User: The target is bacterial thioredoxin, a small redox protein. The site is a largely hydrophobic surface around its catalytic motif and neighbouring loops, and the binder is a nanobody.

Target sequence: MMLKHVSVEDFEDEVLKSDVKVLVDFYADWCGPCKMMAPVLEEIAENNNGFKIVKLNVDENMSIAEKYNIMSIPALFVFDKGEVVNKSIGLISKNEVLDLLK

Starting nanobody: QVQLQESGGGLVQAGGSLRLSCTTSGRLPSNYALSWFRQAPGEEREFVGAILVADDSTYYADSVKGRFTISRDNAKNTFYLQMNSLKTEDTAVYYCAAENVTASLDNKNDAYWGQGTQVTVSS

Here is the predicted structure of the unmutated complex.
Amino acid sequence: MMLKHVSVEDFEDEVLKSDVKVLVDFYADWCGPCKMMAPVLEEIAENNNGFKIVKLNVDENMSIAEKYNIMSIPALFVFDKGEVVNKSIGLISKNEVLDLLK
Amino acid sequence: QVQLQESGGGLVQAGGSLRLSCTTSGRLPSNYALSWFRQAPGEEREFVGAILVADDSTYYADSVKGRFTISRDNAKNTFYLQMNSLKTEDTAVYYCAAENVTASLDNKNDAYWGQGTQVTVSS
């Protein structure tokens, strides 16, 4: 299952106004550990309900990356009701991702 | 500076198995991942799988899940790619790499690469 990509144009509707928690994966195409993170997030999305997982390319959406002070990637930010409620920097395990969403 | 060397590549028939090895020149810090990539002619380099130094968590691309397994032997500074149920589309040069689990936006290319080993899967 491919994860949805969000951009400056739909970030508000898809992330900030979402009825469920949203995990945003901040990534770039050149980022090796980001490529490792992607299949883990796809598996979690396929096997779980009650939250959304989306991807945001920092090179294509720099204004959002700057707003959330993204300095290192992969960065996983959990939004709930428009607010960041949890976050992690760097490649982490499946269980650690699930813990962020609790 | 970390040096990596792949071995174990070769010719194998579809449905068969092959194990690749990657030996590192020394012990890697806990903030690194040890990974496998592959590249077929005319294609971009593709992530295959990885193992975290810190806790041995493994990661696999969807195209290899259930068929490939990564493991390591810390005493030998070696990690492995066990490839089962091989398909002709698995034909590629396979590279091992050591990568920081965090990539800074100011410093984009922070990985060490091996030289590559050819895997050819015949029908």

How do they meet?

Model: Every structure and binding change here comes from a computational model's assessment of the interface, and none is measured. Numbering runs sequentially along each chain, not by an antibody scheme.

The binder's Ala33, Phe47, Ala50 and Glu99 surround target Met36. CDR3 covers target Trp30 and forms backbone hydrogen bonds with Met71, Ile73 and Leu91. Each candidate is built on and compared with the reference, the best design so far.

User: What does p.Val101Ile do in CDR3?

Model: Predicted binding is about the same, so Val101 stays. Both residues touch target Leu91 and bond to it through the backbone, an interaction that needs no extra carbon.

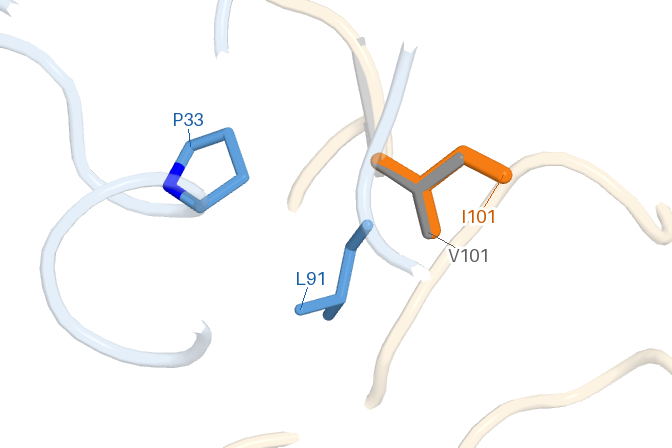
The p.Val101Ile substitution, old side chain gray and new orange, with target Pro33 and Leu91 in blue. The close-ups each come from a single predicted structure, whose polar contacts are dashed; a bond that most other predictions lack is treated as absent in the text.

User: And p.Ser35Arg in CDR1?

Model: It is predicted to diminish binding sharply and is dropped. Serine only grazes target Met36, and with arginine the model cannot place the binder reliably. There may be little room here for a long, charged side chain.

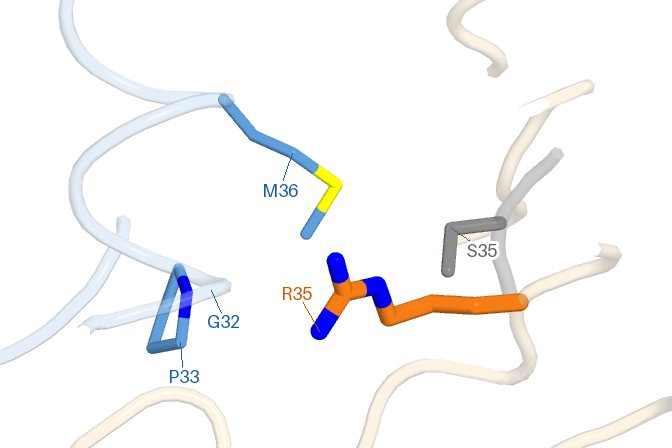
The p.Ser35Arg substitution with target Gly32, Pro33 and Met36.

User: What about p.Ala33Leu + p.Ser35Val + p.Ala50Val, across CDR1 and CDR2?

Model: The set is predicted to diminish binding, so the reference stands. All three original residues lie by target Met36, and enlarging them leaves no dependable pose. Crowding is plausible, but no single substitution can be blamed.

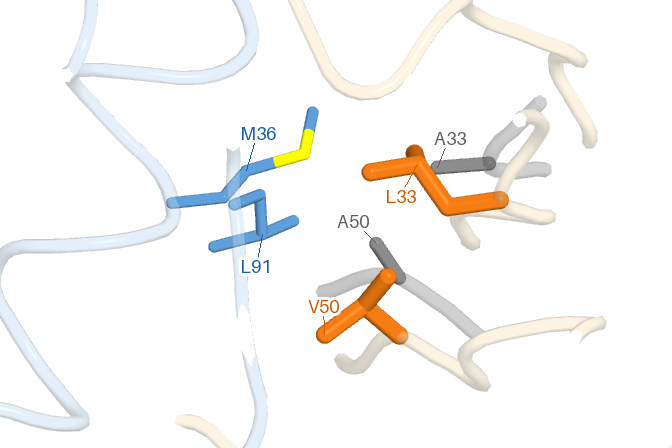
The p.Ala33Leu + p.Ala50Val substitutions with target Met36 and Leu91.

User: How does p.Leu52Lys + p.Val101Ala + p.Leu105Val fare?

Model: Modelled binding holds level, and none is kept. In CDR2, Lys52 replaces packing against target Leu91 with a hydrogen bond to its backbone. In CDR3, both smaller residues keep their backbone bonds, but Ala101 loses its Leu91 packing and Val105 trades target Trp30 and Ile70 for Ser72. Binder Tyr59 also loses its hydrogen bonds. The contacts do not explain why these losses are tolerated.

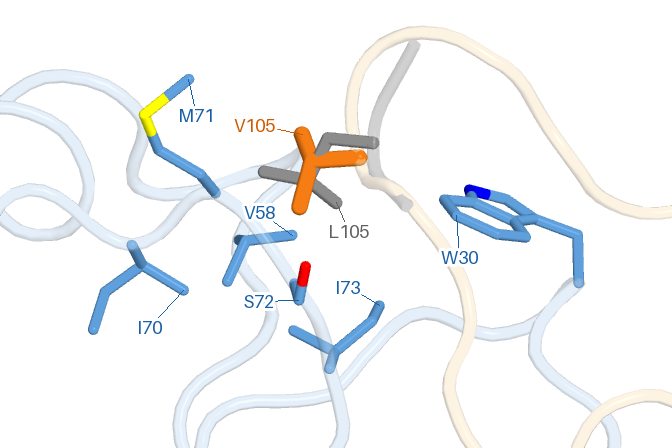
The p.Leu105Val substitution with target Trp30, Ile70, Met71, Ser72 and Ile73.

User: What about p.Glu99Arg + p.Val101Tyr + p.Ser104Thr, all in CDR3?

Model: They are predicted to diminish binding heavily, so the reference is unchanged. Originally, Glu99 rests on target Met36, Val101 on target Leu91, and Ser104 lightly brushes target Trp30, Met71 and Ser72. Afterwards, no reliable complex emerges. The reversed charge or added bulk may disrupt the loop's fit, but their effects cannot be separated.

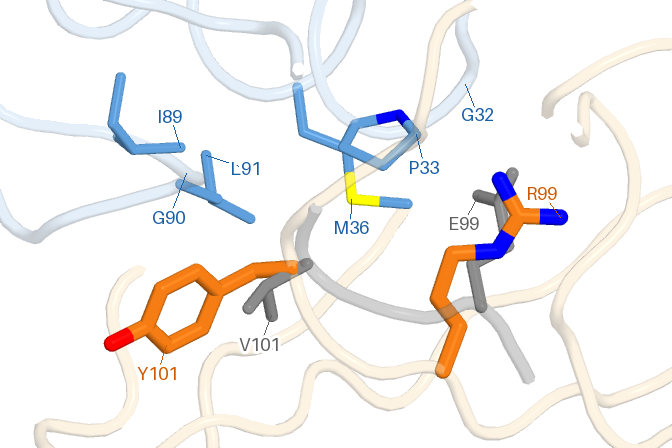
The p.Glu99Arg + p.Val101Tyr substitutions with target Pro33, Met36, Ile89 and Leu91.

User: And p.Ser57Asn in CDR2?

Model: No real change is predicted, so Ser57 remains. Either side chain merely brushes target Ser93. Binder Tyr59 loses its bond to that residue's backbone, apparently at little cost.

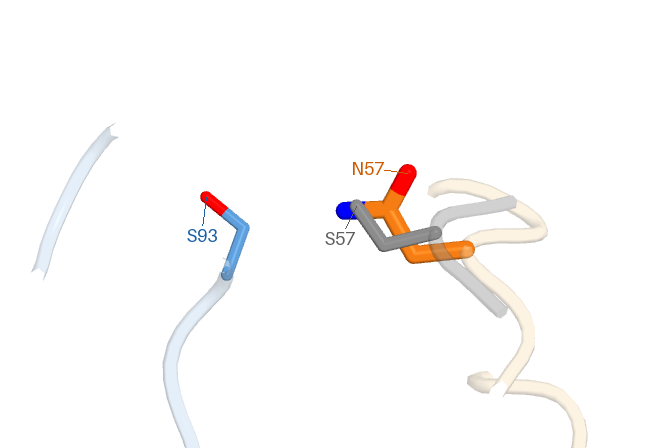
The p.Ser57Asn substitution with target Ser93.

User: What does p.Ala50Phe do in the same loop?

Model: It is predicted to boost binding and becomes the reference. Alanine touches target Met36, whereas the ring also reaches Leu91, plausibly bridging the two hydrophobic side chains. Binder Phe47 gains target Pro39, and binder Tyr59 shifts its hydrogen bonding from the target's Ile92 and Ser93 backbone to that of Lys94.

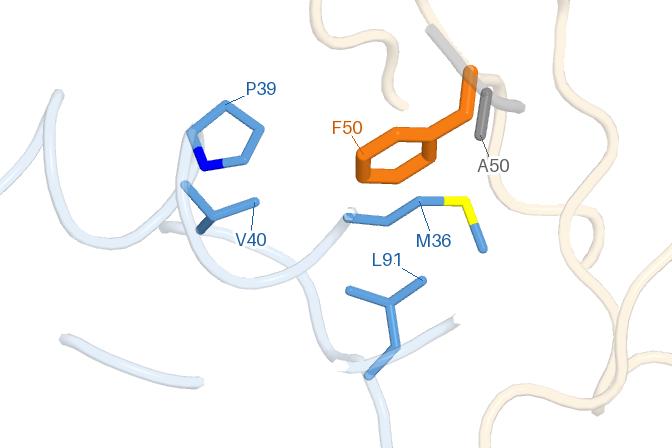
The p.Ala50Phe substitution with target Met36, Pro39, Val40 and Leu91.

User: What about p.Thr102Gly in CDR3?

Model: Glycine is predicted to diminish binding and is discarded. Threonine rests against target Ile89 and Gly90, while glycine only skims the surface. Lost packing and a floppier loop may both contribute.

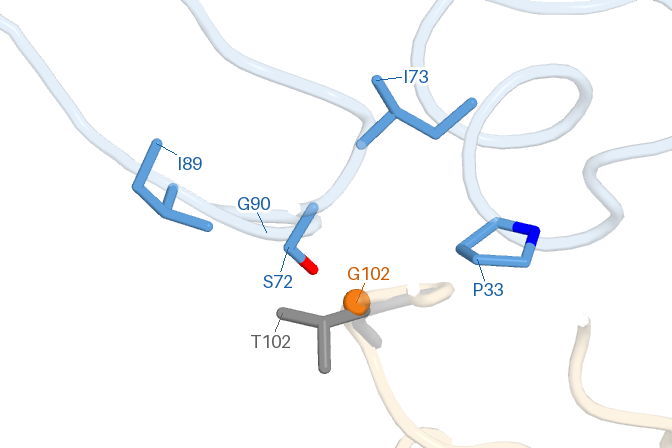
The p.Thr102Gly substitution with target Ser72, Ile89 and Gly90.

User: And p.Thr102Gln?

Model: Expected binding is essentially unchanged, and the reference stands. Glutamine loses target Gly90 but retains Ile89, suggesting that Ile89 is the more useful contact.

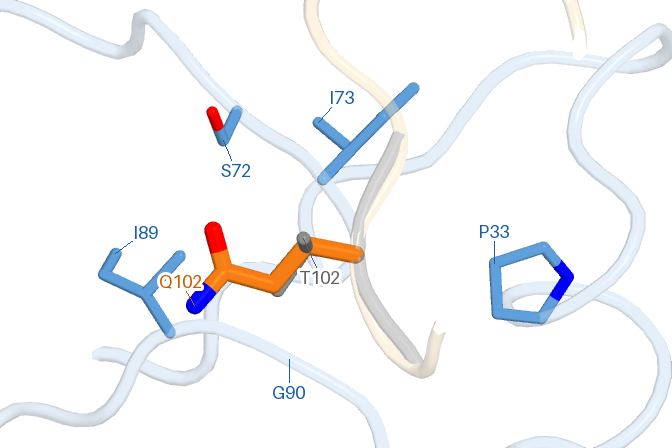
The p.Thr102Gln substitution with target Ser72, Ile89 and Gly90.

User: What happens with p.Phe50Leu?

Model: This is predicted to diminish binding greatly, so Phe50 stays. With the ring between target Met36 and Leu91 replaced, no trustworthy pose emerges. Hydrophobicity alone seems insufficient, and shape may matter.

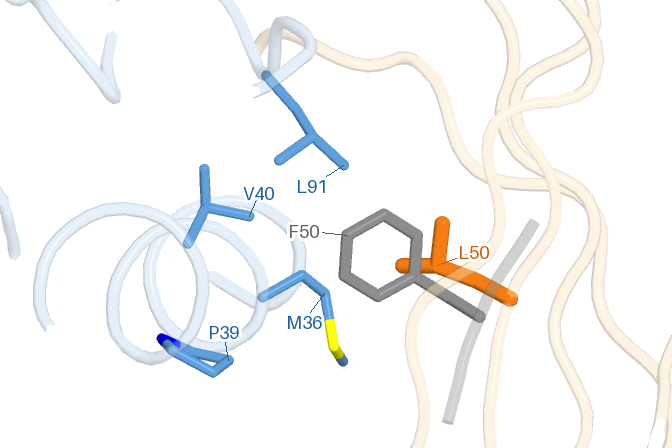
The p.Phe50Leu substitution with target Met36, Pro39, Val40 and Leu91.

User: And p.Thr102Tyr?

Model: Tyrosine is predicted to boost binding greatly and joins Phe50 in the reference. It keeps target Ile89 and exchanges Gly90 for Ser72, so its broad ring may usefully span two target segments. Binder Tyr59 also moves away from target Lys94 and bonds with target Glu43 and the Pro39 backbone.

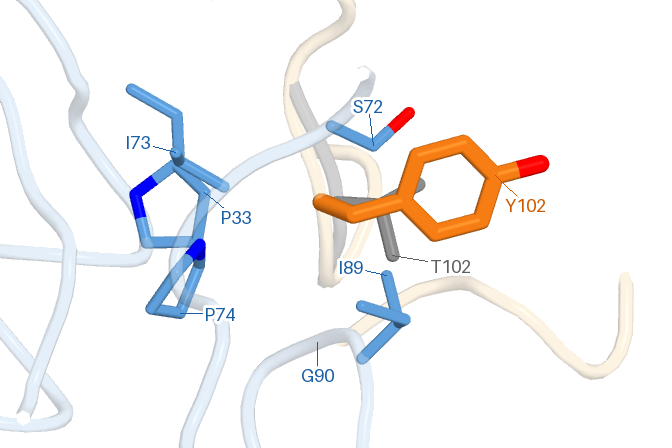
The p.Thr102Tyr substitution with target Ser72, Pro74, Ile89 and Gly90.

User: What does p.Leu52Arg do?

Model: It is predicted to diminish binding markedly, leaving the reference as it is. Leucine lies against target Leu91, Ile92 and Ser93. Arginine instead bonds to the Leu91 backbone and forms a salt bridge with Glu96. In this setting, the polar contacts apparently fail to repay the lost packing.

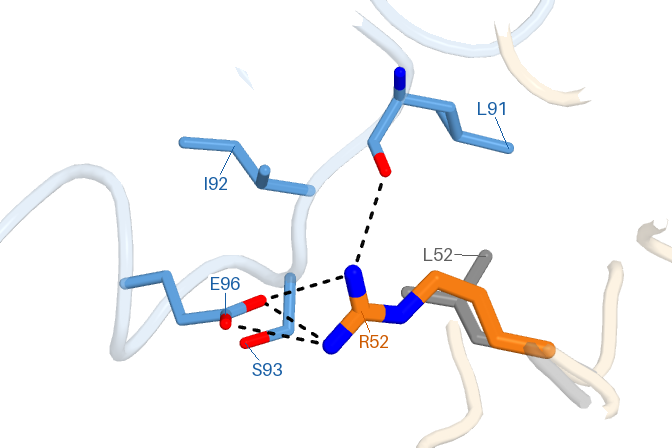
The p.Leu52Arg substitution with target Leu91, Ile92, Ser93 and Glu96.

User: How about p.Ser35Leu?

Model: Leucine is predicted to diminish binding steeply and is not kept. It meets target Met36 more fully than serine, but binder Phe50 loses target Val40 and binder Tyr59 loses target Pro39. Bulk here probably disturbs the surrounding fit, consistent with the arginine and valine candidates.

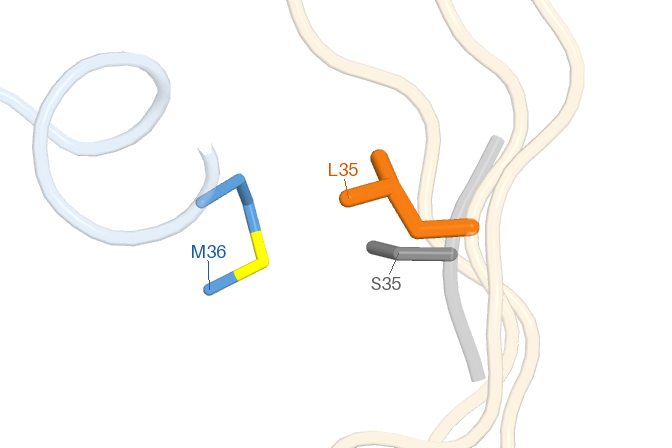
The p.Ser35Leu substitution with target Met36.

User: And p.Phe50Ala + p.Asp106Ser + p.Asn109Gly?

Model: Together they are predicted to diminish binding strongly, and the reference holds. Ala50 keeps target Met36 but loses Val40 and Leu91. CDR3 positions 106 and 109 make no lasting target contact before or after, yet could affect loop shape, so the missing ring is only one suspect.

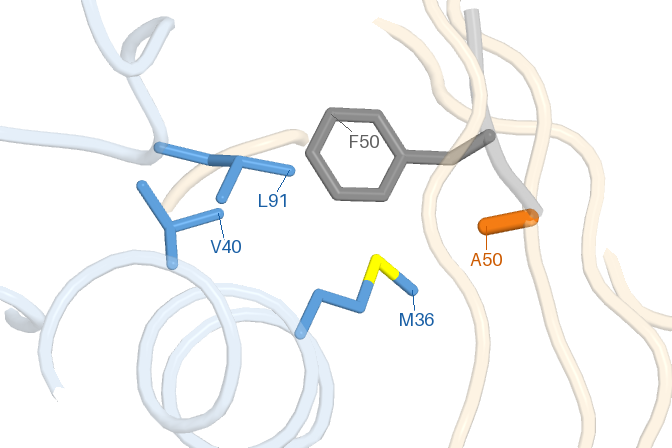
The p.Phe50Ala substitution with target Met36, Val40 and Leu91.

User: What of p.Leu52Arg + p.Thr58Leu + p.Asp106Ser?

Model: This candidate is predicted to diminish binding severely and is set aside. Arg52 again trades packing for bonds to target Leu91 and Glu96, while binder positions 58 and 106 never steadily engage the target. The result resembles that of Arg52 alone.

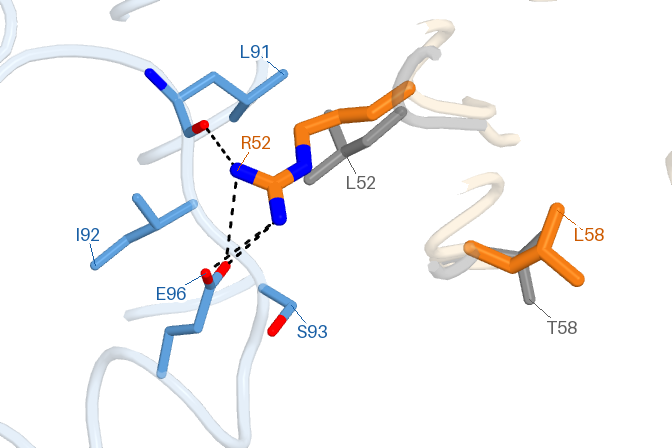
The p.Leu52Arg + p.Thr58Leu substitutions with target Leu91, Ile92, Ser93 and Glu96.

User: And p.Phe50Ala + p.Leu52Arg + p.Ser57Thr, all in CDR2?

Model: The combination is predicted to boost binding and becomes the reference. Ala50 retains only target Met36, Arg52 makes the same polar contacts as before, and Thr57 settles against target Ser93, which serine hardly reaches. Binder Tyr59 returns to target Leu91 and the Ile92 backbone, and binder Asp55 no longer sits near the like charge of target Glu96.

Both p.Phe50Ala and p.Leu52Arg appear in losing candidates, so context seems decisive. Removing the ring may let the loop accommodate arginine, or Thr57 may help, but nothing isolates either effect.

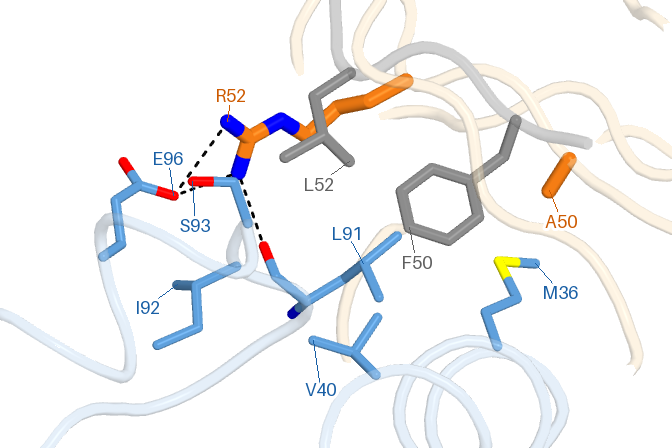
The p.Phe50Ala + p.Leu52Arg substitutions with target Met36, Leu91, Ser93 and Glu96.

User: What does p.Lys108His do in CDR3?

Model: Predicted binding stays level, so Lys108 remains. Both side chains lean on target Trp30, suggesting that this contact does not specifically need lysine.

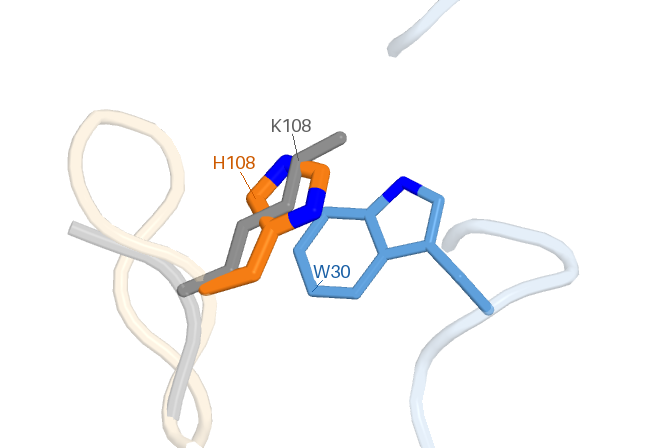
The p.Lys108His substitution with target Trp30.

User: Which design is best overall?

Model: The one carrying p.Leu52Arg + p.Ser57Thr + p.Thr102Tyr, with position 50 back at alanine. Its interface is confidently modelled, and the set is predicted to boost binding greatly over the start.

Final nanobody: QVQLQESGGGLVQAGGSLRLSCTTSGRLPSNYALSWFRQAPGEEREFVGAIRVADDTTYYADSVKGRFTISRDNAKNTFYLQMNSLKTEDTAVYYCAAENVYASLDNKNDAYWGQGTQVTVSS

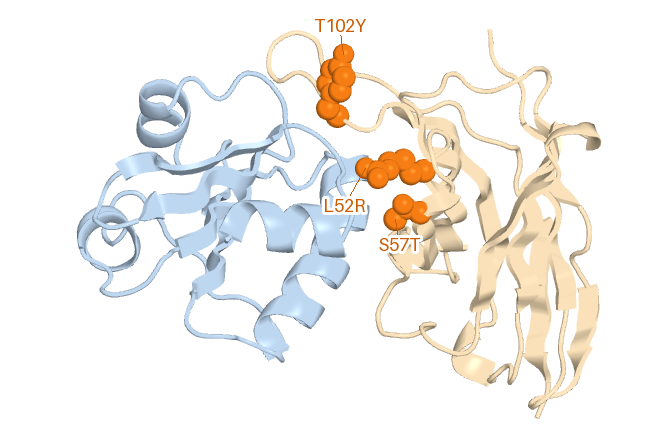
The whole final complex, target pale blue and binder pale orange, with side chains that differ from the start as orange spheres.

User: What does this target want from a binder?

Model: The predictions favor a CDR3 whose backbone at 101, 103 and 105 pairs with target Leu91, Ile73 and Met71, with cover for target Trp30 and a tyrosine at binder position 102. Around target Met36, they favor the binder's aromatic Phe47 and small residues at 33 and 35, while binder Tyr59 covers target Val40, Leu91 and Ile92.

In CDR2 they favor matched sets: Phe50 with Leu52 or, better, Ala50 with Arg52 and Thr57. They disfavor bulk at 35, glycine at 102, leucine at 50 and Arg52 alongside Phe50, even when that arginine forms a salt bridge.